# Nanobody design against ribosomal protein L7Ae

The target is ribosomal protein L7Ae from Bacillales, possibly one domain of it: MSNEKARSLNQDSYVIGLKQTTKALMKHNVQMVIIAQDVNIHILSKVLSLAFETGVPIDFRPTRQELGSHYGIEVNATVVALLK

The starting nanobody, numbered sequentially along its chain: QVQLVESGGGLVQAGGSLRLSCAASGRTSSIRYMGWFRQAPGKEREFVAVVRWSDGSTDYAHSVKGRFTISRDNAKNTVYLQMNSLKPEDTAVYYCAVLYRIRSSVYGPYWGQGTQVTVSS

All structures and effects on binding described here are computed by a model rather than measured.

## CDR contacts with the target's helix and strand

What does Asp59Phe/Leu99Thr do to the nanobody? Predicted affinity decreases sharply. The binder's CDR2 Asp59 hydrogen-bonds to His42 and Ser45 on a target helix, while its CDR3 Leu99 rests on target Phe60. Phenylalanine cannot make those bonds and threonine offers less hydrophobic surface, so either could be responsible. The model cannot place this variant reliably.

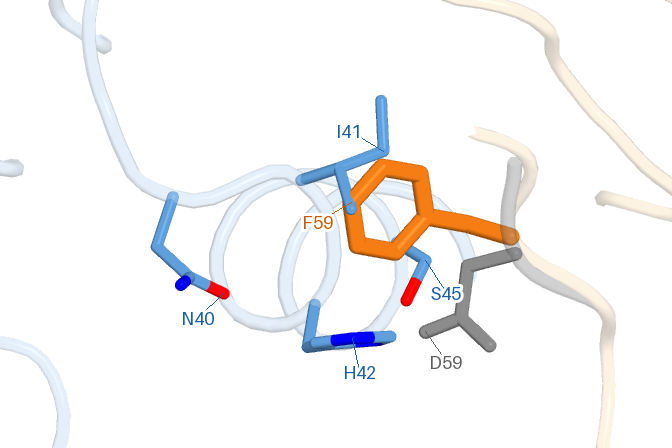
Asp59Phe overlaid on the earlier pose near target Ile41, His42 and Ser45, with the old side chain gray, the new one orange and target residues blue. Throughout, dashed lines are the polar contacts of just the one model drawn; the text counts only contacts that most of the models share.

How does Arg32Phe/Leu99Ile/Gly108Ser fare? It scores about level with the best design so far and is not kept. CDR1 position 32 gives up its hydrogen bond to target Gln37, and Ile99 lies against target Leu48 and Phe52 instead of Phe60. Ser108 makes no lasting contact. In the shifted pose, binder Arg52 loses a bond, but binder Ser105 gains bonds to the target strand at Asp59, Phe60 and Arg61, which may compensate.

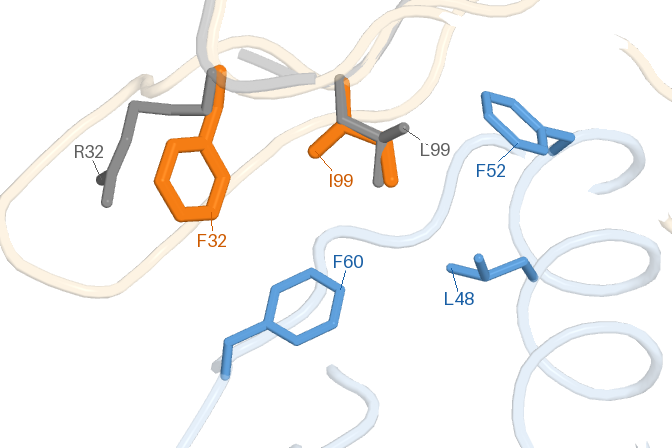
Leu99Ile and Arg32Phe near target Leu48, Phe52 and Phe60, with the old binder overlaid on the new pose.

What follows from Arg32Lys/Val106Ile? The pair brings a predicted loss. Binder Arg32 hydrogen-bonds to target Gln37, which the shorter lysine only grazes. In CDR3, Ile106 contacts Gln37 rather than target Phe60, where the valine sits. Giving up either interaction could explain the loss.

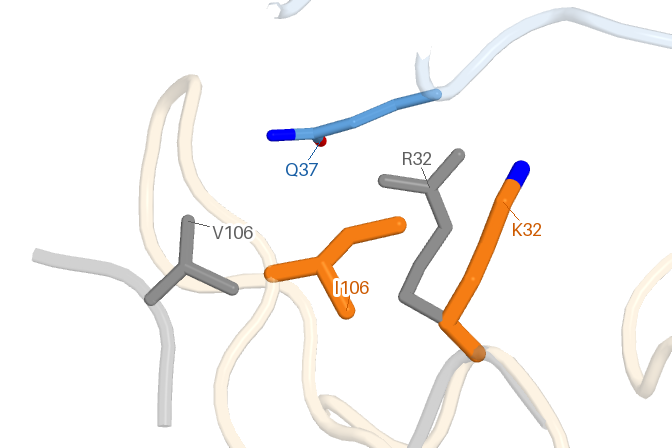
Val106Ile and Arg32Lys beside target Gln37, with the old binder overlaid on the new pose.

## Around the target's Gln37 loop and Ile41

What happens with Tyr33Trp/Ser57Ala/Asp59Asn? This design scores far below the best so far, and its placement is uncertain. Binder Tyr33, in CDR1, bonds to the backbone of target Gln37 and covers Ile41 and Leu44. Tryptophan is bulkier and lacks its hydroxyl. In CDR2, alanine trims a serine that touches target Ile41, and asparagine removes the charge facing His42. Their effects cannot be separated.

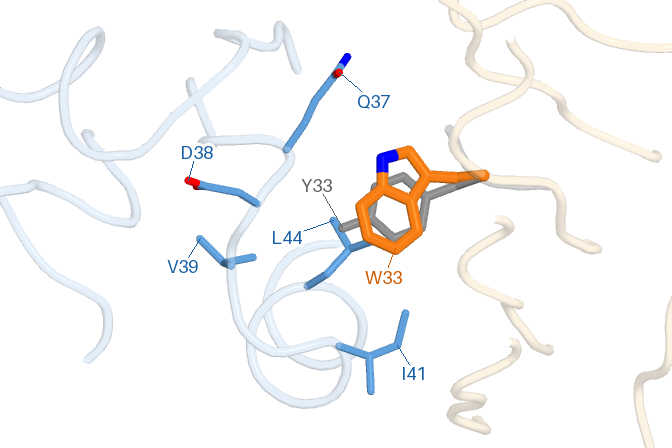
Tyr33Trp overlaid on the earlier pose near target Gln37, Ile41 and Leu44.

Where does Arg52Phe/Arg101His leave the design? There is a large predicted loss. The binder's CDR2 Arg52 donates a hydrogen bond to the backbone of target Val39, which a phenyl ring cannot do. Histidine shortens the CDR3 side chain that reaches target Pro62. Without a dependable pose, both explanations remain tentative.

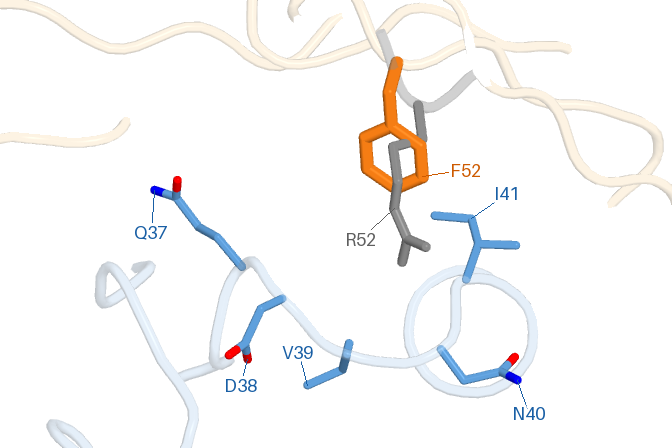
Arg52Phe beside the target segment from Gln37 to Ile41.

How does the model respond to Tyr33Lys/Arg52Leu? Predicted affinity decreases steeply, and no convincing arrangement emerges. The original residues both bond to the target's loop backbone, at Gln37 and Val39. Leucine has no side-chain donor, and lysine puts a flexible, charged chain where a ring covers target Ile41 and Leu44, plausibly a poor match for that hydrophobic surface.

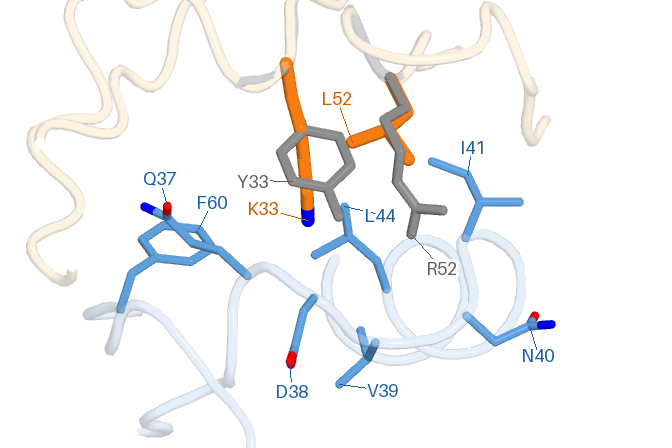
Tyr33Lys and Arg52Leu overlaid on the earlier pose near target Gln37, Val39, Ile41 and Leu44.

What comes of Arg52Glu/Arg103Ser/Val106Ile? Predicted affinity is essentially unchanged, and the starting design stays. Binder Glu52 loses the bond to target Val39 and only brushes Ile41. Ile106 spans target Gln37 and Phe60, while position 103 has no regular partner before or after. As the pose shifts, binder Arg32 bonds to Gln37's backbone and the backbone of binder Ser104 also bonds to Gln37. The Val39 bond therefore seems dispensable when others form.

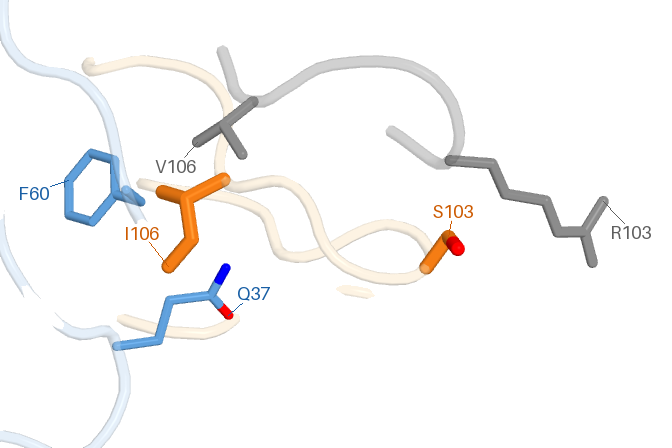
Val106Ile and Arg103Ser with target Gln37 and Phe60, the old binder overlaid on the new pose.

What is the effect of Tyr33Ser/Val50Met? The result is a heavy predicted loss, with no trustworthy pose. Binder Tyr33 and CDR2 Val50 both lie against target Ile41. Serine keeps a hydroxyl but is probably too short to replace tyrosine's bond and packing, while the longer methionine may crowd the site.

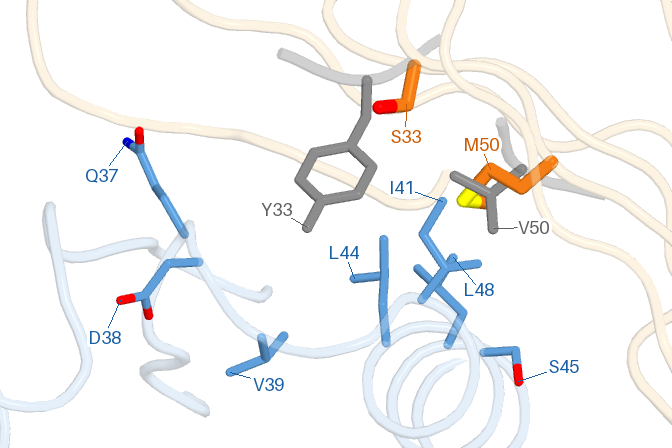
Tyr33Ser and Val50Met near target Gln37, Ile41, Leu44 and Leu48.

## CDR2 along the helix, CDR3 near Phe60

How does Ser57Arg/Asp59Tyr/Arg101Glu compare? It scores well below the best design so far, by a wide margin. Two small CDR2 residues facing target Ile41, His42 and Ser45 become bulky, and the binder's charge beside target Pro62 is reversed. Crowding at the helix is plausible, but the variant's position is too uncertain to confirm it.

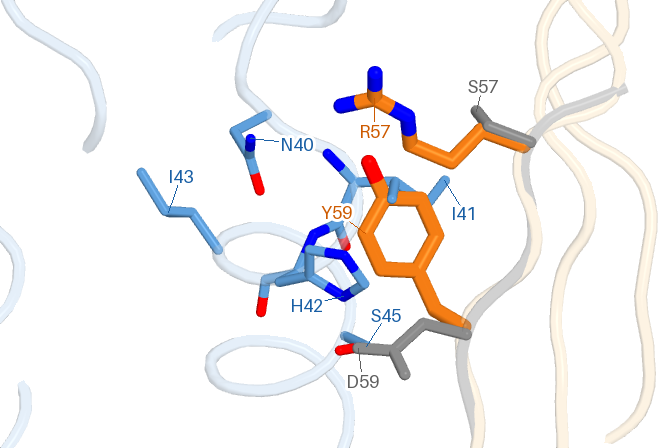
Asp59Tyr and Ser57Arg overlaid on the earlier pose near target Ile41, His42 and Ser45.

What about Ser57Val/Asp59Gln/Leu99Phe? Predicted affinity decreases, and the complex is again poorly defined. Valine adds a hydrophobic branch beside target Ile41, and phenylalanine enlarges the residue touching target Phe60. Glutamine can hydrogen-bond, but being longer and neutral, it may not reproduce aspartate's fit to target His42 and Ser45.

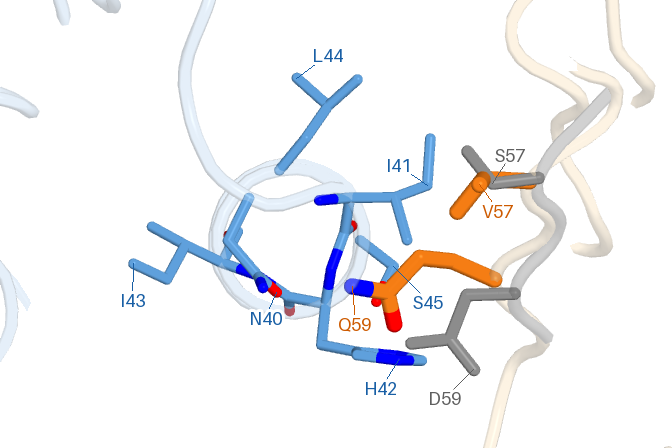
Asp59Gln and Ser57Val overlaid on the earlier pose near target Ile41, His42 and Ser45.

What does Leu99Tyr/Val106Ile produce? Predicted affinity increases greatly, making this the best design so far. Tyr99 keeps the contact with target Phe60, and Ile106 touches both Phe60 and Gln37. The pose shifts, adding a bond from binder Ser104's backbone to Gln37. The larger side chains may fill this area better. Val106Ile has already appeared without a gain, which points toward tyrosine or the combination, though neither change is tested alone.

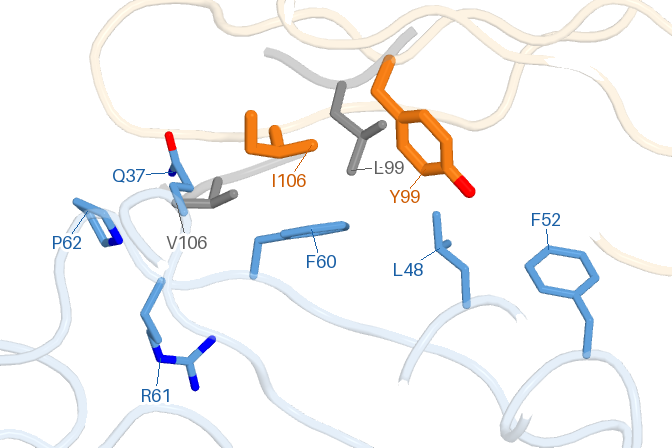
Val106Ile and Leu99Tyr with target Gln37, Leu48, Phe52 and Phe60.

How does Tyr33Trp/Ser57Trp turn out? It scores far below the new best, with no reliable binding position. The first change removes the tyrosine that bonds to target Gln37's backbone and touches Leu44. The second puts a large ring system where a serine meets target Ile41. Either may exceed the available room.

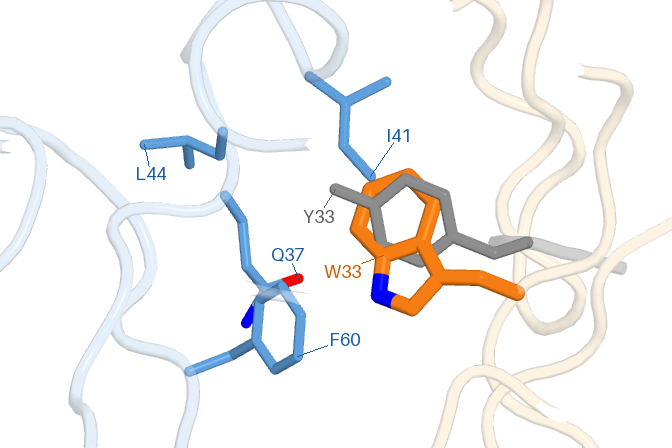
Tyr33Trp near target Gln37, Ile41, Leu44 and Phe60.

What results from Asp55Thr/Thr58Ser? This round gives a predicted gain, and both CDR2 changes are carried forward. Position 55 stays out of steady contact, and position 58 only skims target Ile41 and His42 before and after. Binder Tyr60 gains a backbone bond to target Ser45, while binder Arg52 and Asp59 lose their bonds to Val39 and Ser45, respectively. These contacts do not clearly explain the gain.

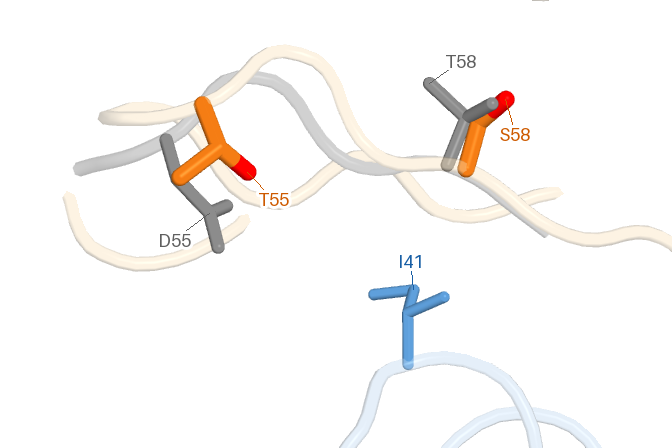
Thr58Ser and Asp55Thr near target Ile41.

How does Val51Tyr/Asp59Gln score? It falls far below the best design so far, and the model settles on no pose. Binder Val51 hardly reaches target Ile41, so a large ring there might instead disturb CDR2's shape. Glutamine replaces the aspartate bonded to target His42, a position where every replacement tried has accompanied a predicted loss.

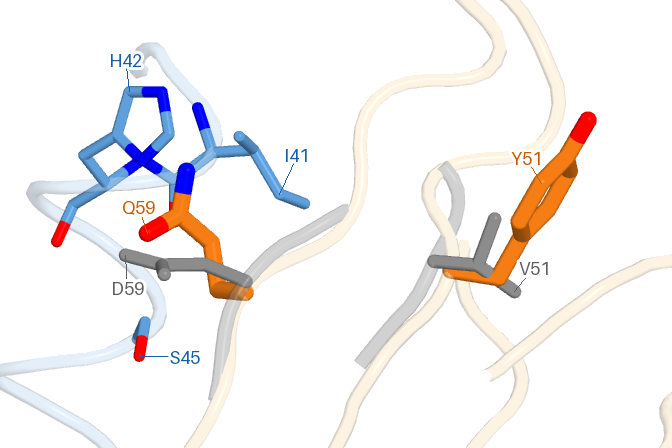
Asp59Gln and Val51Tyr overlaid on the earlier pose near target Ile41, His42 and Ser45.

## The CDR1 face and the rim of the interface

What happens after Tyr33Phe/Ser58Thr/Pro109Gly? A large predicted loss follows. Binder Phe33 contacts target Ile41 and Phe60, but lacks the hydroxyl for bonding to Gln37's backbone. The pose shifts, and the bonds from binder Arg32, Tyr60 and Ser104 disappear too. The restored Thr58 makes no steady contact, and Gly109, like the proline, scarcely meets target Phe52. The missing hydroxyl is a likely contributor, though glycine may also loosen CDR3.

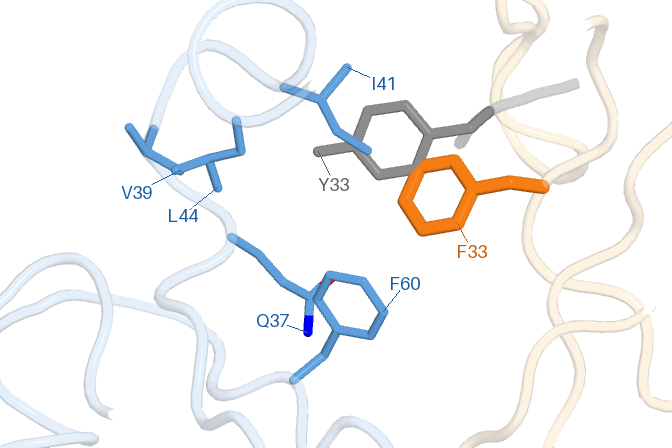
Tyr33Phe near target Gln37, Ile41, Leu44 and Phe60.

What does Gly108Lys do on its own? Predicted affinity increases, and the change is kept. The CDR3 glycine has no lasting partner, whereas lysine lies against target Pro57, presumably using its hydrocarbon stem. The pose shifts: binder Arg32 trades its Gln37 backbone bond for packing on target Phe60, Tyr33 moves from target Leu44 to Leu48 and Phe60, and binder Phe47 leaves Leu48. The gain belongs to this one change, but may come from the rearrangement as much as the new contact.

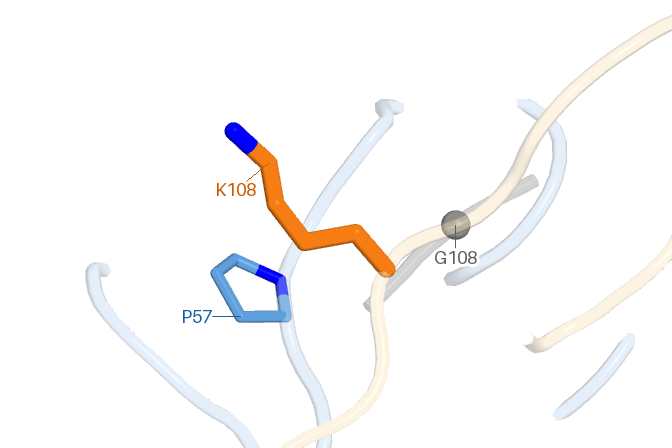
Gly108Lys beside target Pro57, with the old binder overlaid on the new pose.

Where does Arg32Lys/Ser54Glu/Ser57Gly land? It scores above the best design so far and replaces it. Binder Lys32 rests on target Phe60 as the arginine does, Glu54 remains without a steady partner, and Gly57, like the serine, only brushes target Ile41. The contacts leave the gain unexplained. Arg32Lys earlier accompanied a predicted loss, but arginine then held a bond to Gln37, so the change may cost less in this pose.

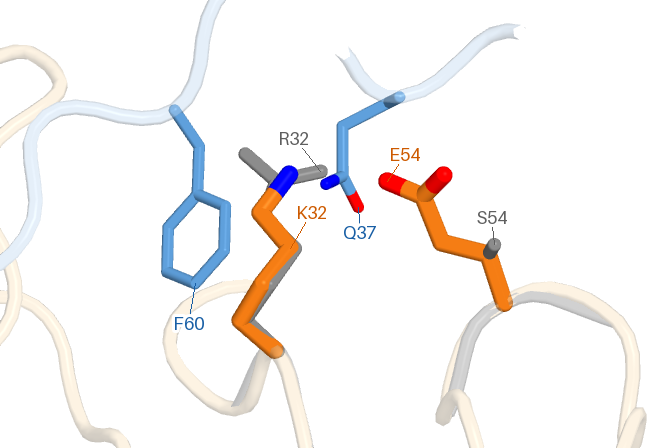
Arg32Lys and Ser54Glu with target Gln37 and Phe60.

## The whole interface

The best design overall combines Arg32Lys/Ser54Glu/Asp55Thr/Ser57Gly/Thr58Ser/Leu99Tyr/Val106Ile/Gly108Lys. It scores far above the start, and its interface is modelled with confidence.

Its sequence is: QVQLVESGGGLVQAGGSLRLSCAASGRTSSIKYMGWFRQAPGKEREFVAVVRWETGGSDYAHSVKGRFTISRDNAKNTVYLQMNSLKPEDTAVYYCAVYYRIRSSIYKPYWGQGTQVTVSS

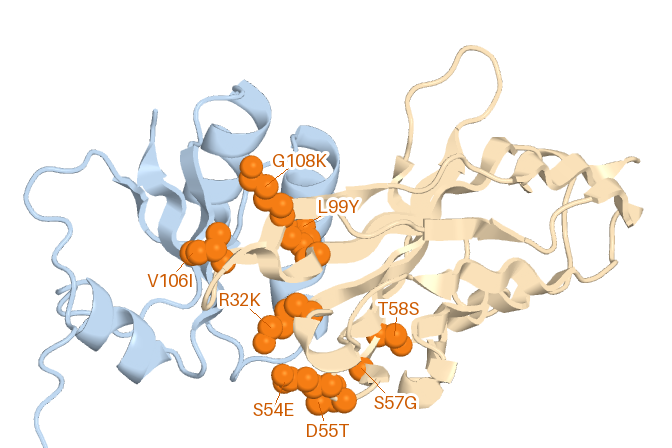
The final complex, with the target pale blue, the binder pale orange and side chains that differ from the start as orange spheres.

The predictions favor a binder that covers the target's hydrophobic Ile41, Leu48, Phe52 and Phe60 while hydrogen-bonding around them. Tyrosine suits both roles. In the final model, binder Tyr33 packs on Ile41, Leu48 and Phe60 and bonds to Gln37. Binder Tyr99 packs on target Ala51, Phe52 and Ile58 and bonds to the backbones of Ala51 and Val56.

Along the helix, the predictions favor aspartate at binder position 59 for target His42 and Ser45, with compact neighbors such as Val50 and Gly57. Binder Arg52 again bonds to the Val39 backbone, though that bond appears optional. Binder Phe37, Pro109 and Trp111 supply rings around target Phe52, and framework Arg45 forms a salt bridge with target Glu53, although of these only Pro109 is ever varied.

At the target strand, the favored CDR3 pairs backbone to backbone, Ser105 with target Phe60 and Tyr107 with target Ile58. Binder Ile106 rests on target Asp59, and long side chains at binder positions 108 and 32 reach target Pro57 and Phe60.

The predictions argue against replacing binder Tyr33 or Asp59, or enlarging position 57. Every such design scores lower, although each also carries other changes.